# Editing a nanobody against Csm2

The target was the CRISPR system Cms protein Csm2 from Thermosyntropha.

Target sequence: MAQTAAKSQDLIERARSIVEDMKGNDGKLAITTSQIRKFLAGVNRLENKYRIFKNDYISQHGRKPDKLPAEMEQEIRFLEVKLIYQVGRENNNYKKEKLKQFYNHLAPDIKNIGNNPEKFEEFCRLMEAITAFHKYEGGGE

Starting nanobody, numbered sequentially along the chain: QVQLQESGGGLVQAGGSLRLSCAASGSISGWYAVTWYRQAPGKQREWVATMSSSGSTAYASSVEGRFTLSRDNAKNTVYLQMNSLKPEDTAVYYCNLRKDLSDYWGQGTQVTVSS

The two are predicted to dock like this:
Amino acid sequence: MAQTAAKSQDLIERARSIVEDMKGNDGKLAITTSQIRKFLAGVNRLENKYRIFKNDYISQHGRKPDKLPAEMEQEIRFLEVKLIYQVGRENNNYKKEKLKQFYNHLAPDIKNIGNNPEKFEEFCRLMEAITAFHKYEGGGE
Amino acid sequence: QVQLQESGGGLVQAGGSLRLSCAASGSISGWYAVTWYRQAPGKQREWVATMSSSGSTAYASSVEGRFTLSRDNAKNTVYLQMNSLKPEDTAVYYCNLRKDLSDYWGQGTQVTVSS
Repeated sequence: MAQTAAKSQDLIERARSIVEDMKGNDGKLAITTSQIRKFLAGVNRLENKYRIFKNDYISQHGRKPDKLPAEMEQEIRFLEVKLIYQVGRENNNYKKEKLKQFYNHLAPDIKNIGNNPEKFEEFCRLMEAITAFHKYEGGGE
Repeated sequence: QVQLQESGGGLVQAGGSLRLSCAASGSISGWYAVTWYRQAPGKQREWVATMSSSGSTAYASSVEGRFTLSRDNAKNTVYLQMNSLKPEDTAVYYCNLRKDLSDYWGQGTQVTVSS
């Protein structure tokens, strides 16, 4: 039995933990949206690309695709490069370590997507949750 | 270079307990996270639990309250204490270590929970 609610709860718990690791000792986020903006935009662009592909595939075949579009596997792996680039450009040692932590939380998931659409969709939902918690924590009330 | 060895798997009756170990060779200075995954036959590998070097822990909802991560830094070992085991916990359990922006994986340890 597939447990969509249980998978959503797992992704939310992972996202909460990842954002918690972004906090400094003062309880404030050390990583801002602007520091990871290109990475987030890259994820959104690939999600949109897949959505178009998926809808066209379902229209033609009556079922979800078994594989991602050609070339998307490489585009997904390039998301790691975007994060590593931001780590390398960061001169503040404290922020650099927090960016490294963020990358290390995500790297196994990115590497494990391959051409698997289900794993890519799960990754996109994780990123949506991370973005939501990050905005909540950084947006203040 | 780091090598990981999982141990502690085996056959256990439902309701029983096991403690899995993920032992790292050499120094794990600079580690970022240890994650346990599991994979049952015919299913995709699923996340079980993560312990980060920043102190955060997170557990899959299917195991929360039953499984507990702990570590022994002197032995370079992370433990997964598994209580109240159920047949659906039957899987090969894998340990992943993130260190120096790299992955290290163990070979896995079999856990079988009989009813």

All structures and binding outcomes here were computed, not measured.

## Y32N

The nanobody's Tyr32, in CDR1, hydrogen-bonded to the target's Glu97 and Gln101 and packed against Lys100, Gln101 and Asn104. The Y32N mutant's predicted affinity sank far below that of the starting design, the current lead. No reliable pose emerged. Asparagine can hydrogen-bond, but it probably lacked the reach and broad surface to cover this patch.

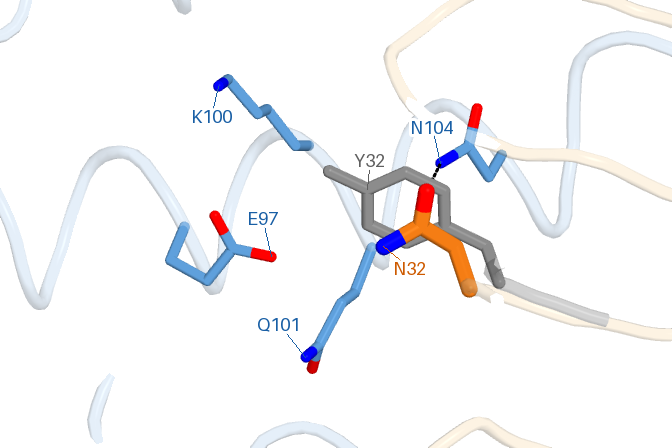
Y32N by the target's Glu97, Lys100, Gln101 and Asn104, with the old side chain gray, the new one orange and target residues blue. Throughout, dashed lines are the polar contacts of just the one model drawn; the text counts only contacts that most of the models share.

## S53E/T57D

In CDR2, Ser53 only grazed the target's Gln101, and Thr57 brushed Glu13, Arg16 and Ser17. The double mutant was predicted to bind far less strongly, and the complex could not be modelled with confidence. Adding acids to a loop facing the target's Glu13 and Asp21 may have caused repulsion, though neither edit was tested alone.

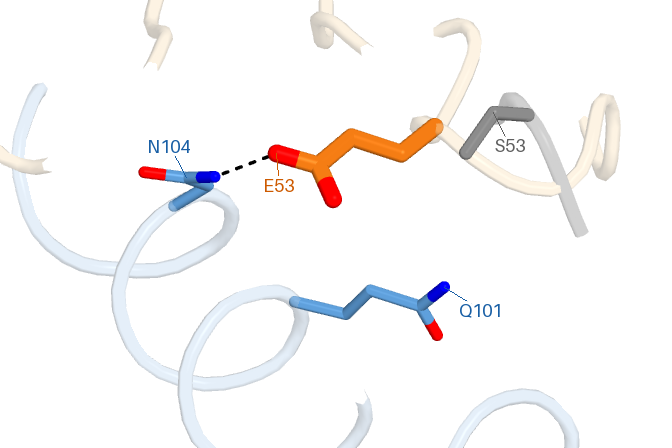
S53E beside the target's Gln101 and Asn104.

## R98F

Arg98, in CDR3, hydrogen-bonded to the target's Asn104 and lay against it and Pro108. With R98F, the nanobody's modelled grip was far worse, and its placement became uncertain. A rigid, bulky ring may have been hard to fit where arginine's chain could bend.

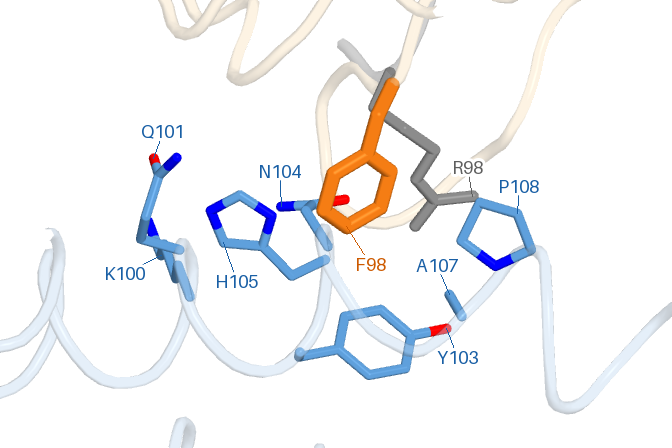
R98F, overlaid on the earlier pose, with the target's Lys100, Gln101, Tyr103, Asn104, His105, Ala107 and Pro108.

## S56G

Ser56, in CDR2, made a hydrogen bond to the target's Asp21. The mutant's computed affinity fell well short of the current lead's, with no dependable pose. Glycine has no hydroxyl to offer a carboxylate and also makes a loop more flexible, and either could have mattered.

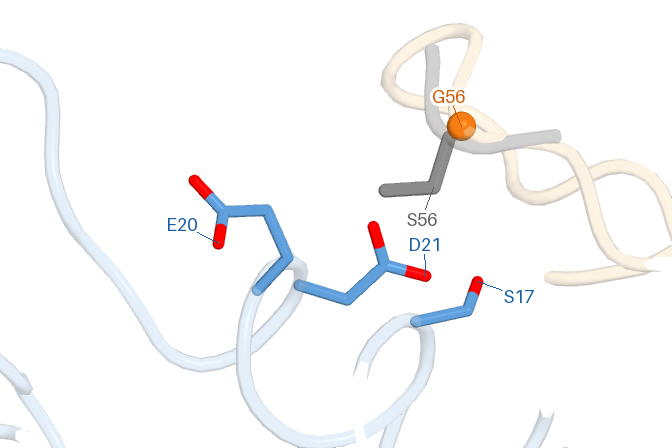
S56G near the target's Ser17, Glu20 and Asp21.

## S52Q/R98N

Ser52, in CDR2, also hydrogen-bonded to the target's Asp21, while CDR3's Arg98 met Asn104 and Pro108. This mutant was expected to bind much less strongly and found no convincing position on the target. Glutamine may have been too long for serine's place, but the effects of the two edits could not be separated.

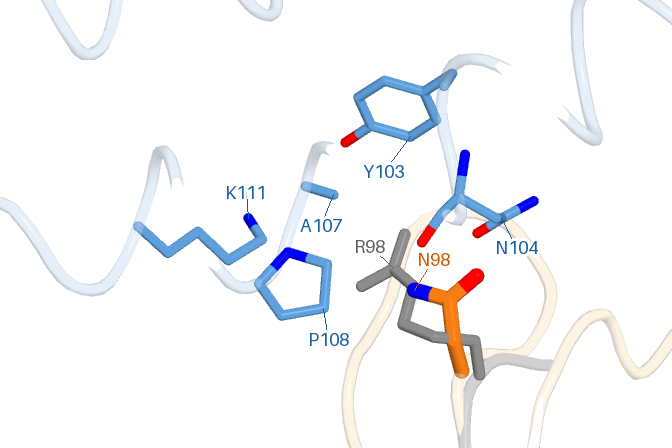
R98N, superimposed on the earlier pose, near the target's Tyr103, Asn104, Ala107, Pro108 and Lys111.

## A58D

Ala58, in CDR2, rested against the target's Glu13. With A58D, the predicted grip was much worse, and no trustworthy complex emerged. The likely reason was that the edit put one negative charge right beside another.

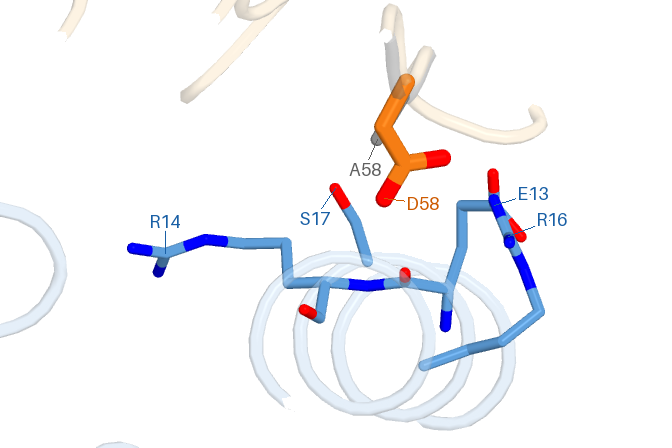
A58D, laid onto the earlier pose, with the target's Glu13, Arg14, Arg16 and Ser17.

## A33I/D103E

Ala33, in CDR1, had no lasting contact with the target, and Asp103, in CDR3, just skimmed its Pro108 and Lys111. The mutant's predicted affinity rose above the current lead's, and both edits were carried forward.

Ile33 packed against the target's Gln101, Asn104 and His105, while the nanobody's Glu103 made no consistent contact. CDR1 also traded roles. Tyr32 lost its hydrogen bonds and its contact with the target's Lys100, and neighboring Trp31 picked up Glu97, Lys100 and Gln101. Isoleucine plausibly filled space that alanine had left empty, but the gain belonged to the pair.

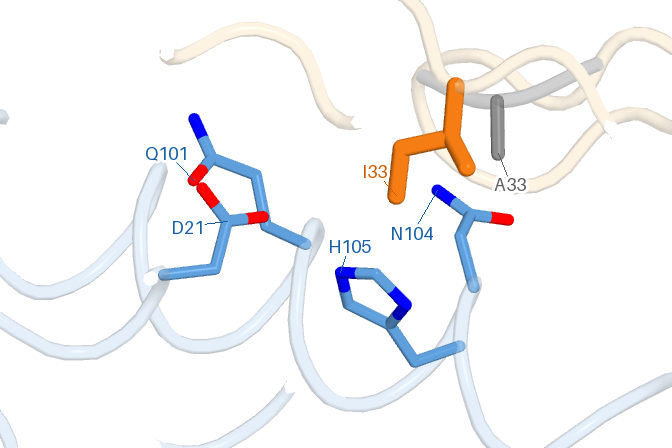
A33I among the target's Asp21, Gln101, Asn104 and His105.

## Y59R

Tyr59, in CDR2, made only glancing contact with the target's Glu13. The Y59R mutant was predicted to bind more strongly and became the current lead.

Arg59 was just as marginal a contact. Elsewhere, the nanobody's Ser56 gained a hydrogen bond to the backbone of the target's Ser17, and Arg98 lost one to the backbone of Asn104. Trp31 swapped its hydrogen bond to the target's Glu97 for packing and came away from Lys100. These shifts did not clearly explain the gain, though extra positive charge may have suited the acidic surface nearby.

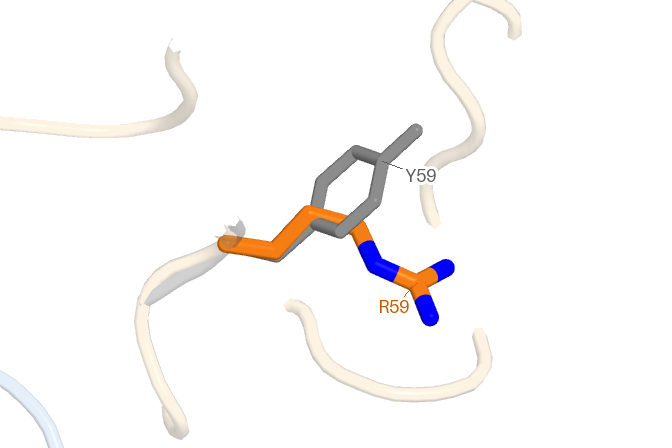
Y59R, with no target residue close enough to be drawn.

## I33G/L101R

CDR1's Ile33 lay against the target's Gln101, Asn104 and His105, and CDR3's Leu101 against Ile84, Lys100 and Tyr103. With both replaced, the modelled grip was far worse and the pose unresolved. Glycine removed a packing side chain, while arginine brought charge to a largely nonpolar spot beside a lysine. Either might have been enough.

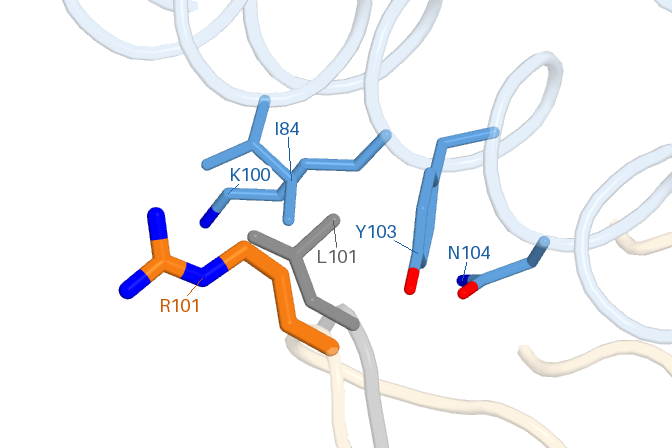
L101R, overlaid on the earlier pose, with the target's Ile84, Lys100, Tyr103 and Asn104.

## L101P

This edit changed only the nanobody's Leu101, which sat against the target's Ile84, Lys100 and Tyr103. Predicted affinity dropped far below the current lead's.

Pro101 kept no steady hold on the target. In CDR1, Trp31 lost its packing on the target's Glu97, and Ile33 its packing on Gln101. An unfavorable approach between the nanobody's Asp100 and the target's Glu97 also vanished, evidently without compensating. Proline probably could not reach into leucine's niche, and its constrained backbone may have reshaped CDR3.

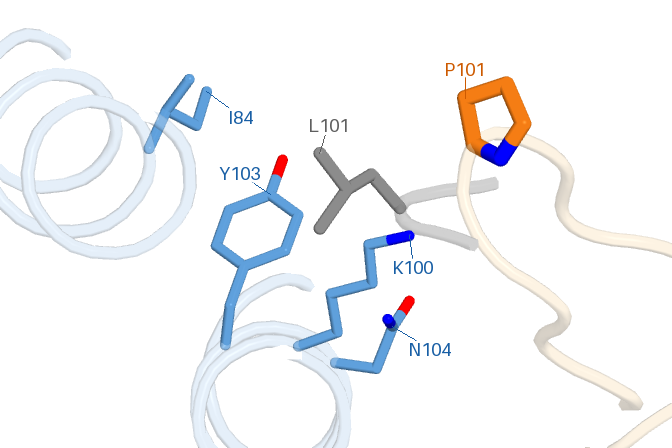
L101P beside the target's Ile84, Lys100, Tyr103 and Asn104.

## T57I/A58N

In CDR2, Thr57 lightly touched the target's Glu13, Arg16 and Ser17, and Ala58 packed on Glu13. The mutant was computed to bind less strongly than the current lead.

Ile57 made no stable contact, but Asn58 hydrogen-bonded to the target's Ser17 and the backbone of Glu13, and leaned on Arg14. The nanobody's Ser53 gained hydrogen bonds to Asp21 and Gln101. Meanwhile, Ser56 lost its bond to the target's Ser17 backbone, and Trp31 and Ile33 lost packing on Glu97 and Gln101, respectively. The larger side chains may have nudged the nanobody, buying new hydrogen bonds at the cost of its fit elsewhere.

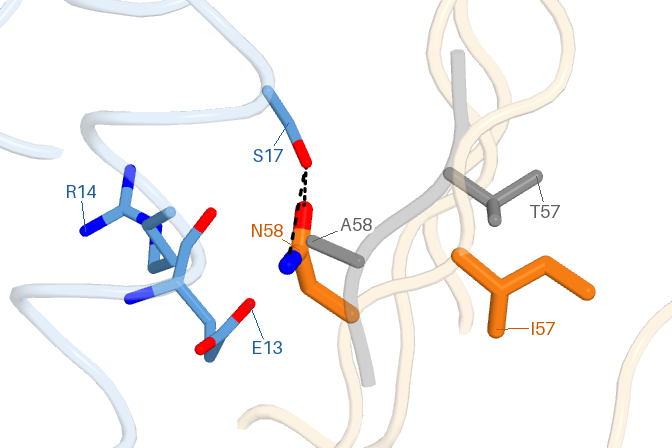
T57I/A58N with the target's Glu13, Arg14 and Ser17.

## R98G

In the current lead, CDR3's Arg98 packed against the target's Asn104 and Pro108. With R98G, the nanobody was predicted to grip better, and the edit was kept.

Gly98 hardly reached the target's Asn104. However, the nanobody's Trp31 traded packing on Glu97 for a hydrogen bond and settled against Lys100 and Asn104, while Ser56 lost its bonds to the target's Ser17. Removing the side chain may have let the loops sit closer. That would fit phenylalanine's poor showing here, although it was tried in the starting design.

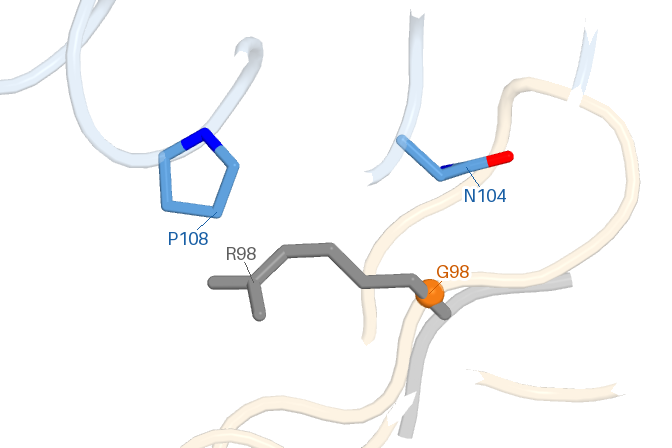
R98G next to the target's Asn104 and Pro108.

## E103Q

By now CDR3's Glu103 formed a salt bridge with the target's Lys111 and packed on it, Ala107 and Pro108, but also lay near the like-charged Glu80. The mutant's predicted affinity stayed about level with the current lead's, so glutamate remained.

Gln103 kept the packing on the target's Ala107 and Pro108 and hydrogen-bonded to the backbone of Asn104. That bond and the relief from repulsion may have offset the lost salt bridge.

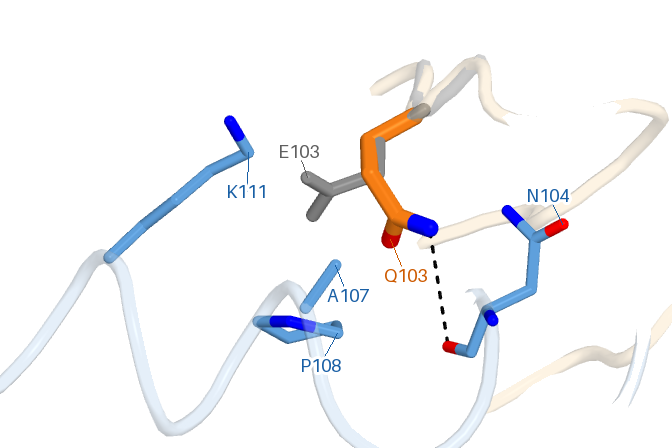
E103Q with the target's Asn104, Ala107, Pro108 and Lys111.

## G98N/L101D

In CDR3, Gly98 skimmed the target's Asn104, while Leu101 packed on Val87, Lys100 and Tyr103 and bonded to Asn104 through its backbone. The mutant was expected to bind far less strongly, and no credible pose was found. Burying aspartate in leucine's greasy niche was probably costly, and asparagine may have crowded position 98, but their shares were unknown.

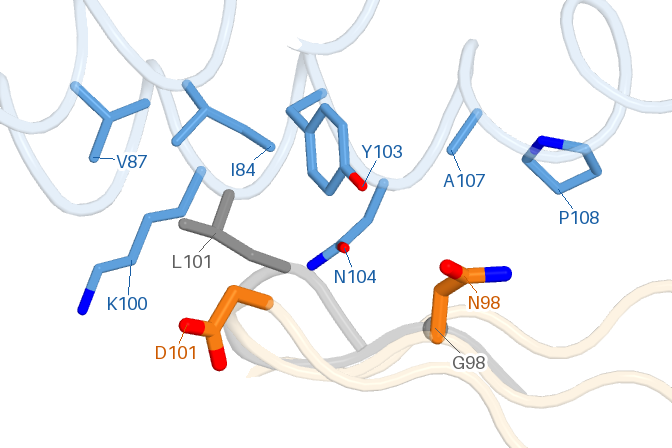
G98N/L101D, superimposed on the earlier pose, with the target's Ile84, Val87, Lys100, Tyr103, Asn104, Ala107 and Pro108.

## A58S

Ala58, in CDR2, still rested on the target's Glu13. With A58S, the modelled grip was about the same, and the current lead was unchanged. Ser58 made the same contact, suggesting that a small, neutral side chain was enough.

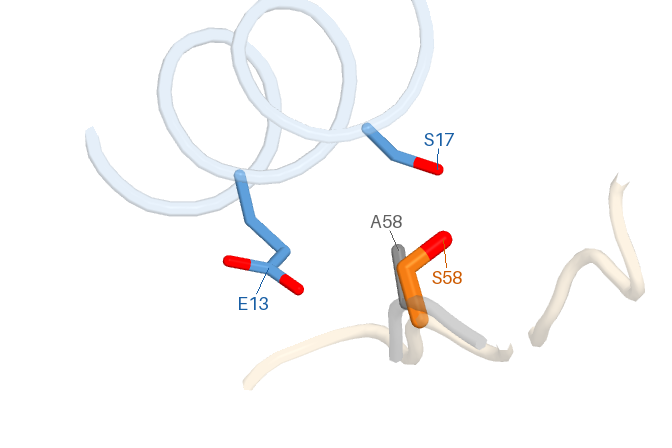
A58S near the target's Glu13 and Ser17.

## S102Y

Ser102, in CDR3, hydrogen-bonded to the target's Asn104 through its backbone. The mutant's computed affinity roughly matched the current lead's, and the edit was not kept. Tyr102 preserved that bond and added no contact, so the side chain probably mattered little.

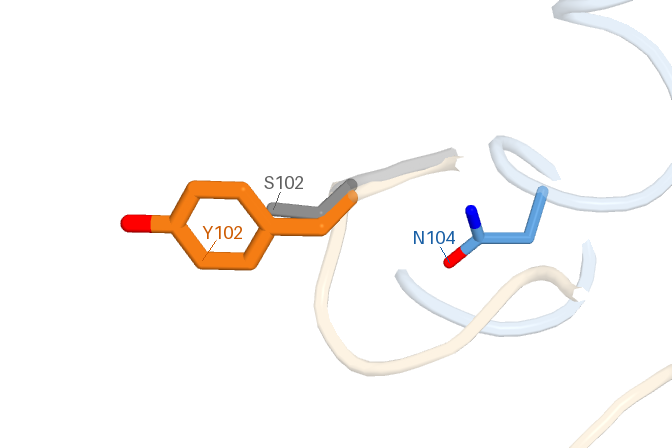
S102Y beside the target's Asn104.

## The final design

The best design carried A33I/Y59R/R98G/D103E. It had a confidently modelled interface and was predicted to bind far more strongly than the starting nanobody.

Final sequence: QVQLQESGGGLVQAGGSLRLSCAASGSISGWYIVTWYRQAPGKQREWVATMSSSGSTARASSVEGRFTLSRDNAKNTVYLQMNSLKPEDTAVYYCNLGKDLSEYWGQGTQVTVSS

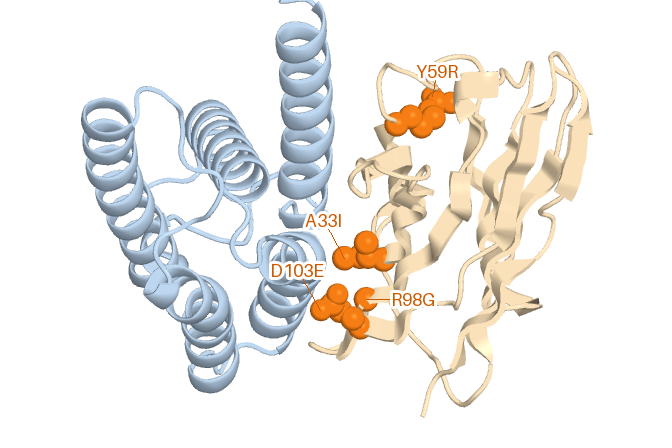
The final complex, with the target pale blue, the nanobody pale orange and side chains that differ from the start shown as orange spheres.

## What this target wants from a binder

The predictions favored large nonpolar or aromatic side chains against the target's helical stretch from Glu97 to His105. The nanobody's Trp31 and Ile33 supplied these, along with Leu101, which also reached the target's Val87. Tyr32 looked important in the starting design, before Trp31 took over much of its role.

Around the target's Asp21, the models favored small hydrogen-bonding residues, with CDR2 serines at 52, 53 and 54, and at 56 on the evidence of S56G. They also preferred alanine or serine at 58, arginine over tyrosine at 59 and glycine at 98. Position 103 accepted glutamate or glutamine, and 102 serine or tyrosine. The framework contributed too, with Trp47 and Ser61 at the target's Asp10, and Tyr37, Gln44 and Arg45 at Pro108, Lys119 and Asn112, respectively.

The predictions argued against new acids in CDR2, especially beside the target's Glu13, and against a bulky ring at the nanobody's position 98. They also disfavored replacing Leu101 with proline or, judging from paired edits only, with a charged residue.